# Refining a Minibinder Against an SseB Domain Protein

The target is an SseB N-terminal domain-containing protein from Chloroflexota, possibly a single domain of it.

Target sequence: MDDDVHALAAEQGLNLEALHAALAALRMHAGGDIFYVFWLPRGRVGSDNGKKRSRTLLAFPSPDAALGFAQRNRLVHPPDVPRLRLLSLAQLLRAILREPSIVALHLVFDTEDLQSYPPGHLPPGLHLTRADVVRLIGAQP

Starting design: SLKDYKLRSGKSYKSVEKNLNSIMSFLKVEGFSAEEAKRKLERYLKQAIENMMYNAEEDEKEIVEKMKKDFEKKIEEFIKEEREKEAAQ

Predicted complex (target, then binder):
Amino acid sequence: MDDDVHALAAEQGLNLEALHAALAALRMHAGGDIFYVFWLPRGRVGSDNGKKRSRTLLAFPSPDAALGFAQRNRLVHPPDVPRLRLLSLAQLLRAILREPSIVALHLVFDTEDLQSYPPGHLPPGLHLTRADVVRLIGAQP
Amino acid sequence: SLKDYKLRSGKSYKSVEKNLNSIMSFLKVEGFSAEEAKRKLERYLKQAIENMMYNAEEDEKEIVEKMKKDFEKKIEEFIKEEREKEAAQ
Repeated sequence: MDDDVHALAAEQGLNLEALHAALAALRMHAGGDIFYVFWLPRGRVGSDNGKKRSRTLLAFPSPDAALGFAQRNRLVHPPDVPRLRLLSLAQLLRAILREPSIVALHLVFDTEDLQSYPPGHLPPGLHLTRADVVRLIGAQP
Repeated sequence: SLKDYKLRSGKSYKSVEKNLNSIMSFLKVEGFSAEEAKRKLERYLKQAIENMMYNAEEDEKEIVEKMKKDFEKKIEEFIKEEREKEAAQ
């Protein structure tokens, strides 16, 4: 069911066929349609979600890649328990277009990497700014 | 040869080349300007080389530098072609 694609098209005023074509192309180059992202629980004490900071949304090709990255970069501290959400490309595009604090989407490549990434650096991936997303699907800025 | 080289960590020239070619294809299909394409390719290469260097044994660091230079040349050639296409329009 492509409810997220239909919602994206409606939200952005897009031709559905053109959006399907754009998503198909992106799927091919990103290496898939299904990604894992970290999701902080709403309403947690000590959450910094209310701070006005620009963020890059990291999307991982597998749960092991996501968890390995979080562990190696110390993004998880007790009592915080990371939650992985399974999102499609359409859902990722909806997120960056709806949330002003998300300035870029980083789609991590599927690689067999047995070593940790350098601390504080993004793993290799396809990096799309909000402007890139707008252009790719024909959306209004 | 350089193109067949694989670090003891498992990272390889071919893996980086595959990803780089995929990004180049994406940038051409989606019509990014030459300067936008350059920024994206340089960003990817920086990340890929940093990851390789982080995982490289001391005696492998020179070969990673050679890989970096070879990929930089490939990016320059791609961008030159893209600029020529833009100028012809």

The 89-residue binder sits against the target on two helices. From the first, Asn19 and Ile23 touch the target's Phe109, while Phe26 lies among the target's Leu26, His29, Leu126, Leu128 and Leu136. The second helix runs past the target's strand at His127 toward its loop around Tyr117.

All structures and binding effects here are computed rather than measured. Each candidate is made from, and compared with, the best design so far, called the template. Changes are always in the binder.

## 1. Lys40 to Tyr, Tyr44 to Ser, Tyr54 to Val

These second-helix changes are predicted to destabilize the complex strongly. They remove Lys40's salt bridge to target Asp132, Tyr44's ring against target Phe109 and Pro124, and Tyr54's ring along target Ser116 to Pro119. The candidate cannot be placed reliably, and no single change can be blamed.

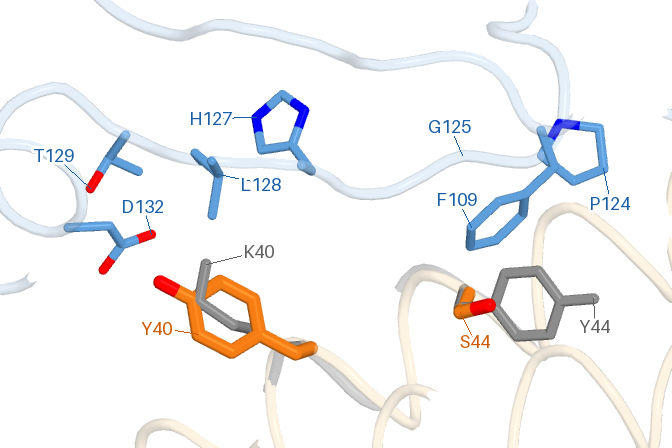
Lys40 to Tyr and Tyr44 to Ser are overlaid on the template's pose, with old side chains gray, new ones orange, and target residues, including Phe109 and Asp132, blue. In every panel, a dashed line is a polar contact in that particular model; a bond that most other predictions lack is treated as absent in the text.

## 2. Asn19 to Glu

The predicted effect is positive, and this candidate becomes the template. The longer side chain stays against target Phe109 and also reaches target Pro124, while binder Gln47 gains a hydrogen bond to the backbone of target Leu122. Either reach or charge could contribute.

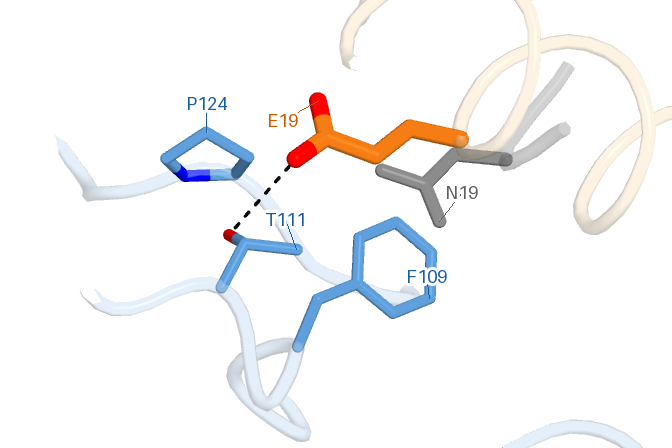
Asn19 to Glu is shown beside target Phe109, Thr111 and Pro124.

## 3. Asn55 to Val

This second-helix change is predicted to destabilize the complex and is dropped. Asparagine touches target Gln115 and Ser116 and hydrogen-bonds to the latter's backbone; valine only touches Ser116. Valine's beta-branched shape, generally unfavorable in helices, may matter more than the lost bond.

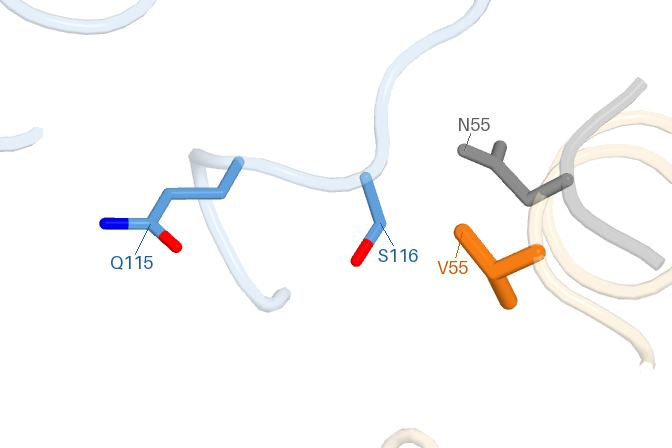
Asn55 to Val appears with target Gln115 and Ser116.

## 4. Phe32 to Ile

In the loop between the binder's helices, isoleucine has a strongly negative predicted effect. Phenylalanine rests against target Asp132 and Arg135, but isoleucine meets only Arg135. Binder Glu30 also leaves target Leu136 for a salt bridge with Arg135, which puts it near Asp132, where repulsion may be costly. Phe32 stays.

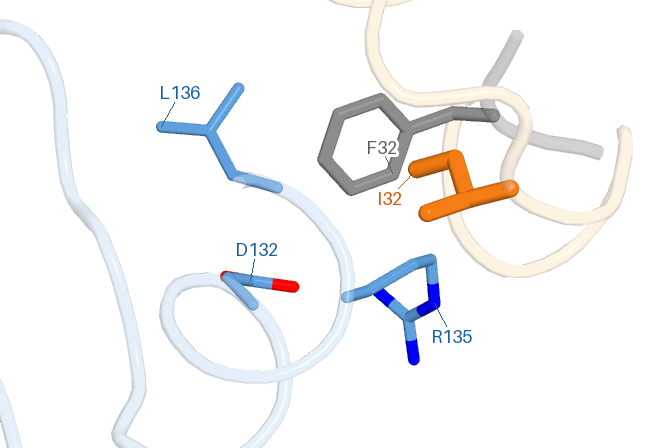
Phe32 to Ile is drawn with target Asp132, Arg135 and Leu136.

## 5. Phe32 to Trp

The larger ring is predicted to destabilize the complex, so the template stands. It still covers target Asp132 and Arg135, but binder Glu19 loses target Pro124 and binder Asn51 loses its hydrogen bond to target His121. The extra bulk may shift how the binder sits.

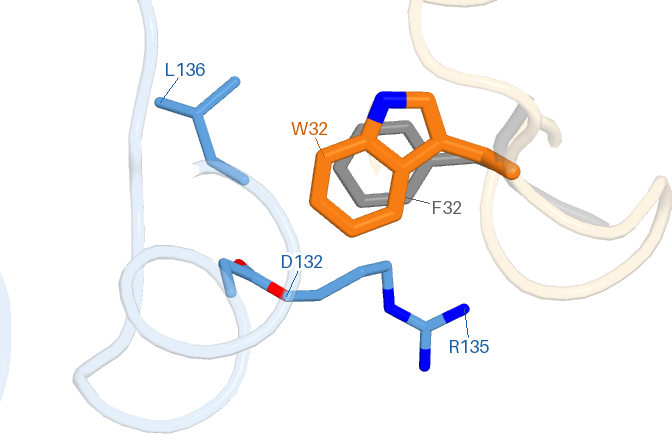
Phe32 to Trp is shown near target Asp132 and Arg135.

## 6. Glu19 to Gln

The predicted effect is negative, and Glu19 is retained. Glutamine keeps target Phe109 but loses target Pro124. Since the two side chains are similar in length, the carboxylate itself probably matters, although no salt bridge explains why.

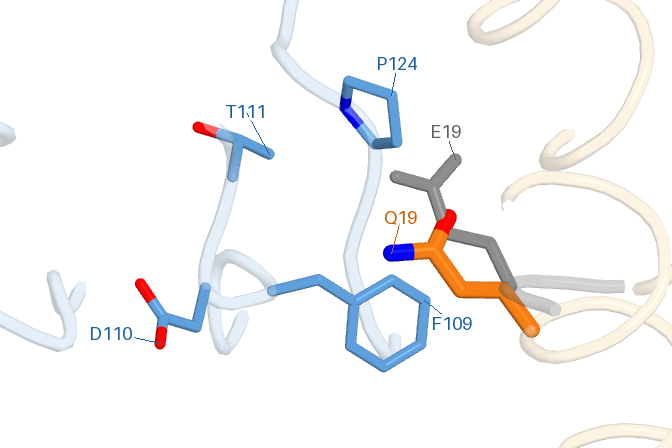
Glu19 to Gln appears beside target Phe109 and Pro124.

## 7. Phe32 to Tyr, Gln47 to Val, Tyr54 to Val

Together these are predicted to destabilize the complex greatly, and none is kept. Tyr32 adds a hydrogen bond to target Asp132. However, Val47 trades the bond to target Leu122 for contact with target Pro123 and Pro124, and Val54 loses target Ser116 and Tyr117. The two helical valines are plausible causes, but neither is tested alone.

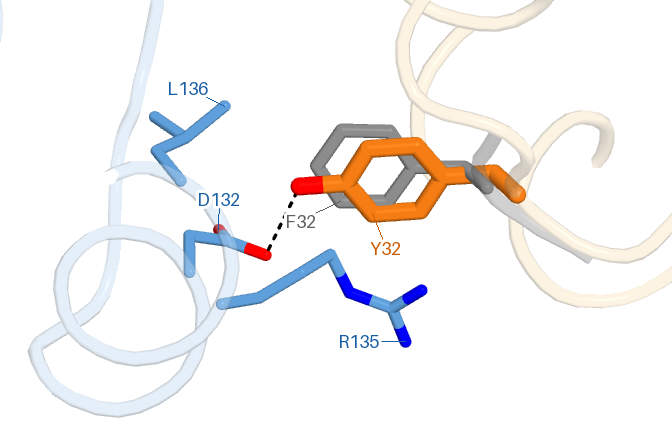
Phe32 to Tyr is drawn beside target Asp132 and Arg135.

## 8. Phe32 to Gln

Glutamine has a strongly negative predicted effect and is discarded. The ring that lay against target Asp132 and Arg135 is gone, and no dependable binding arrangement emerges. This template seems to rely on that packing.

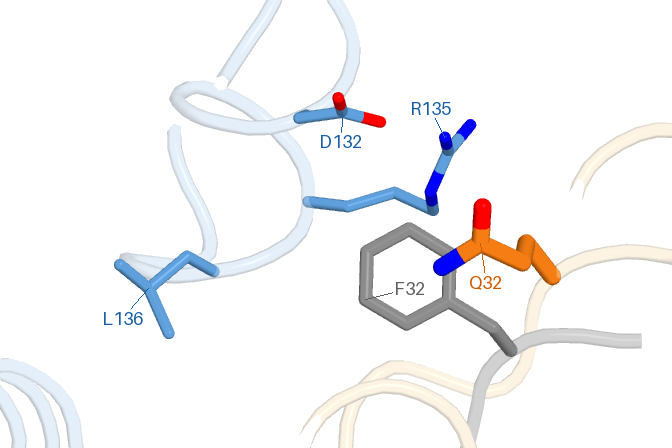
Phe32 to Gln is shown with target Asp132, Arg135 and Leu136.

## 9. Lys11 to Arg, Gln47 to Glu, Asn55 to Glu

This combination is predicted to stabilize the complex, and all three changes enter the template. In a binder loop, Arg11 only grazes the target, giving up lysine's salt bridge to target Asp113. Glu47 rests on target Pro124 instead of bonding to target Leu122, and Glu55 hydrogen-bonds to target Ser116. These mixed exchanges do not reveal which change helps.

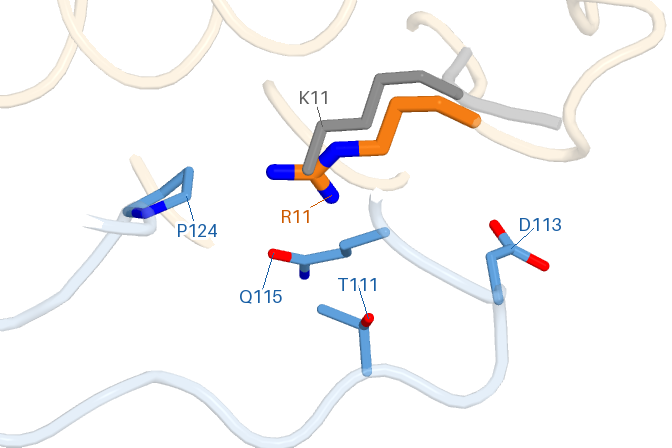
Lys11 to Arg appears near target Thr111, Asp113 and Gln115.

## 10. Glu30 to Met

The predicted effect of this first-helix change is strongly positive, making it the new template. Glutamate touches only target Leu136, whereas methionine also reaches target Ala22 and Ala25. A flexible, nonpolar side chain probably suits this hydrophobic patch better than a charge that must shed water. Binder Ser22 also gains hydrogen bonds to target His29.

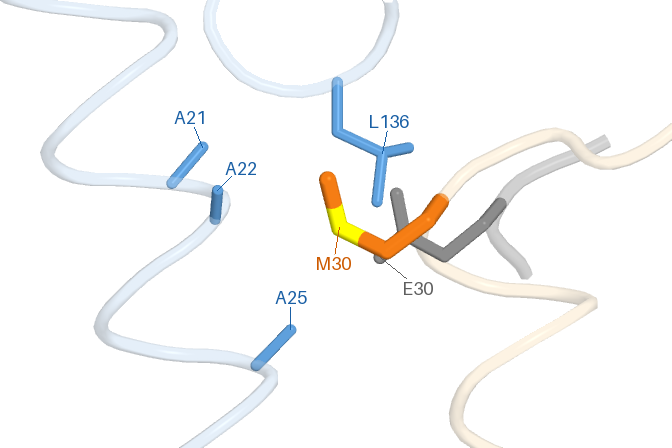
Glu30 to Met is drawn among target Ala22, Ala25 and Leu136.

## 11. Glu55 to Ala

Predicted stability is essentially unchanged, and the template keeps Glu55. Alanine loses the hydrogen bond to target Ser116 and hardly reaches that residue, suggesting that the bond contributes little.

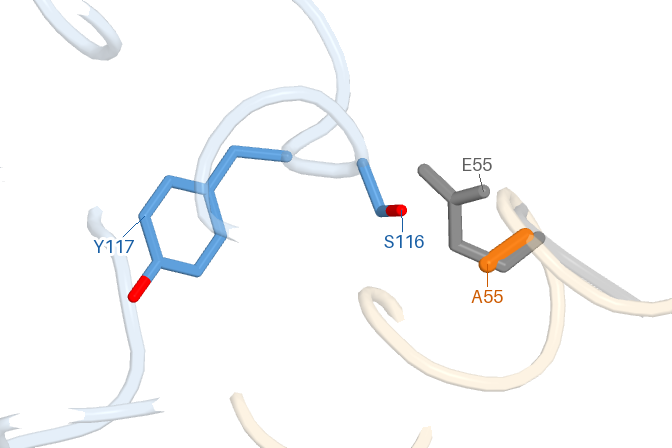
Glu55 to Ala is shown beside target Ser116 and Tyr117.

## 12. Ile23 to Glu, Glu36 to Lys, Tyr44 to Gln

Strong destabilization is predicted, and the template stands. In it, Ile23 and Tyr44 both touch target Phe109, and Glu36 pairs with target Arg135. The candidate has no reliable placement. Polar groups beside Phe109 and a positive charge facing Arg135 could each be responsible.

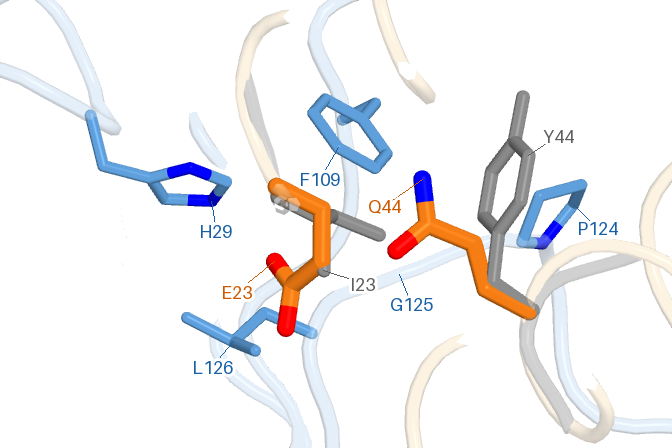
Ile23 to Glu and Tyr44 to Gln are overlaid on the template's pose near target Phe109 and Pro124.

## 13. Glu55 to Ser

The predicted effect is neutral, so Glu55 remains. Like alanine, serine merely brushes target Ser116, further evidence that glutamate's hydrogen bond is dispensable.

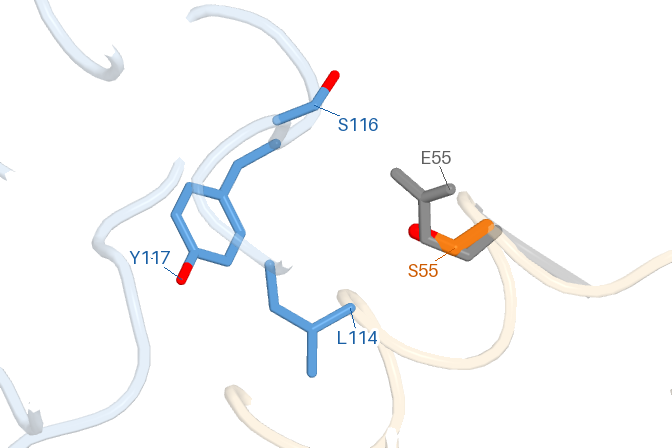
Glu55 to Ser appears with target Leu114, Ser116 and Tyr117.

## 14. Arg43 to Met

This second-helix change leaves predicted stability about the same and is not adopted. Both side chains lie against target His127, so the contact probably depends on a long chain more than on charge.

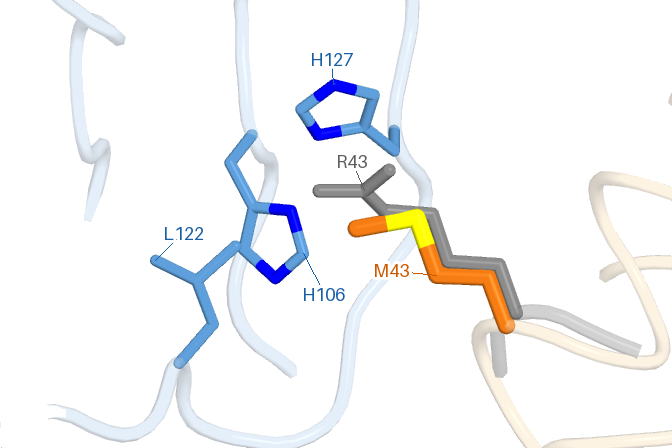
Arg43 to Met is drawn near target His106, Leu122 and His127.

## 15. Phe32 to Asp

Little difference in stability is predicted, and Phe32 stays. Aspartate replaces the ring's packing against target Asp132 and Leu136 with a salt bridge to target Arg135, despite the like charge of Asp132 nearby. That bridge may compensate. Binder Met30, absent from earlier candidates at this position, may also make the ring less necessary.

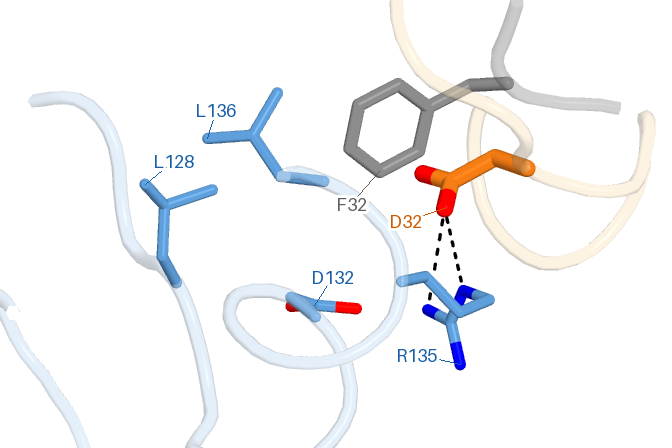
Phe32 to Asp is shown among target Asp132, Arg135 and Leu136.

## 16. Ser22 to Arg, Glu50 to His, Glu55 to Thr

The predicted effect is strongly negative, and the set is dropped. Ser22 hydrogen-bonds to both the side chain and backbone of target His29, whereas Arg22 bonds only to backbone there and at target Ala30. His50 preserves a bond to target His121, while beta-branched Thr55 loses the one to target Ser116. Bulk at position 22 may unseat the first helix, though its effect is not isolated.

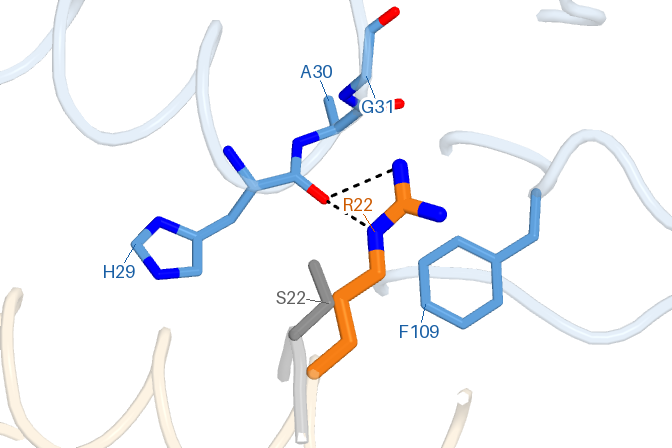
Ser22 to Arg appears beside target His29, Ala30 and Phe109.

## 17. Ser22 to Trp, Glu36 to Trp, Glu47 to Gly

These changes are predicted to destabilize the complex severely, leaving the template as it is. Both tryptophans add packing, but Trp22 loses the bond to target His29's side chain, and Trp36 forfeits the salt bridge to target Arg135. Gly47 releases target Pro124 and Gly125 and may weaken its own helix. Any of these losses could outweigh the added contact.

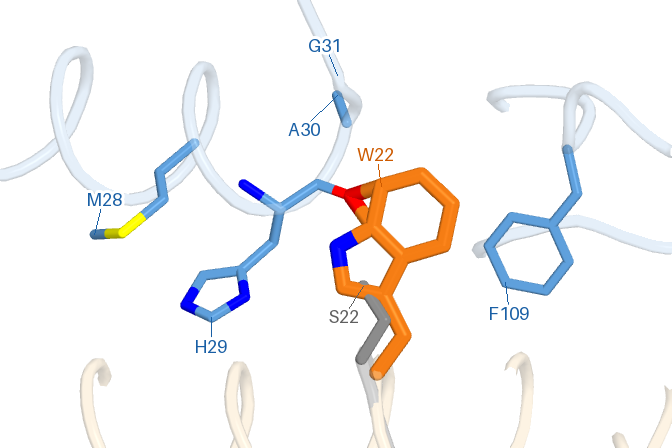
Ser22 to Trp is drawn with target His29, Ala30 and Phe109.

## What the target wants

The best design is candidate 10, predicted to form a far more stable complex than the starting design. It carries Arg11, Glu19, Met30, Glu47 and Glu55.

Final design: SLKDYKLRSGRSYKSVEKELNSIMSFLKVMGFSAEEAKRKLERYLKEAIENMMYEAEEDEKEIVEKMKKDFEKKIEEFIKEEREKEAAQ

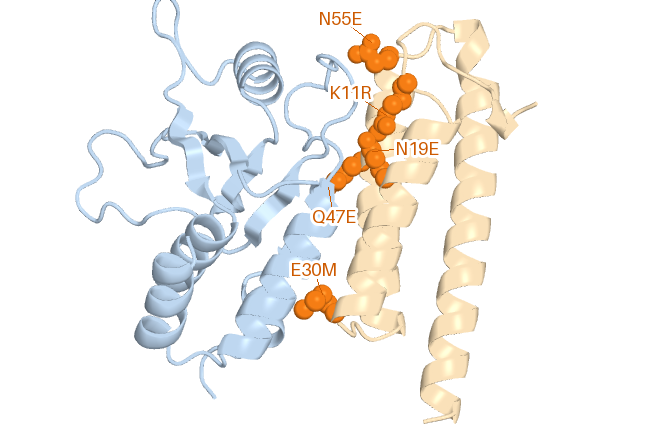
The final complex shows the target in pale blue and the binder in pale orange, with side chains that differ from the start as orange spheres.

The predictions favor a nonpolar face on the first helix: Met30 on the target's alanine and leucine patch, Phe26 (never varied) beside it, and Ile23 against target Phe109. They prefer glutamate to either amide at position 19. Position 32 suits phenylalanine, with aspartate tolerated alongside Met30; isoleucine, glutamine and tryptophan, tried only alongside Glu30, are disfavored.

Evidence from combined changes more tentatively favors a small, polar Ser22, the salt bridges of Glu36 and Lys40, and the rings of Tyr44 and Tyr54. Position 43 accepts methionine, and position 55 alanine or serine. The predictions argue against glutamate at position 30 and valine at 55 and, less certainly, against bulk at 22 and other beta-branched residues or glycine along the second helix's binding face.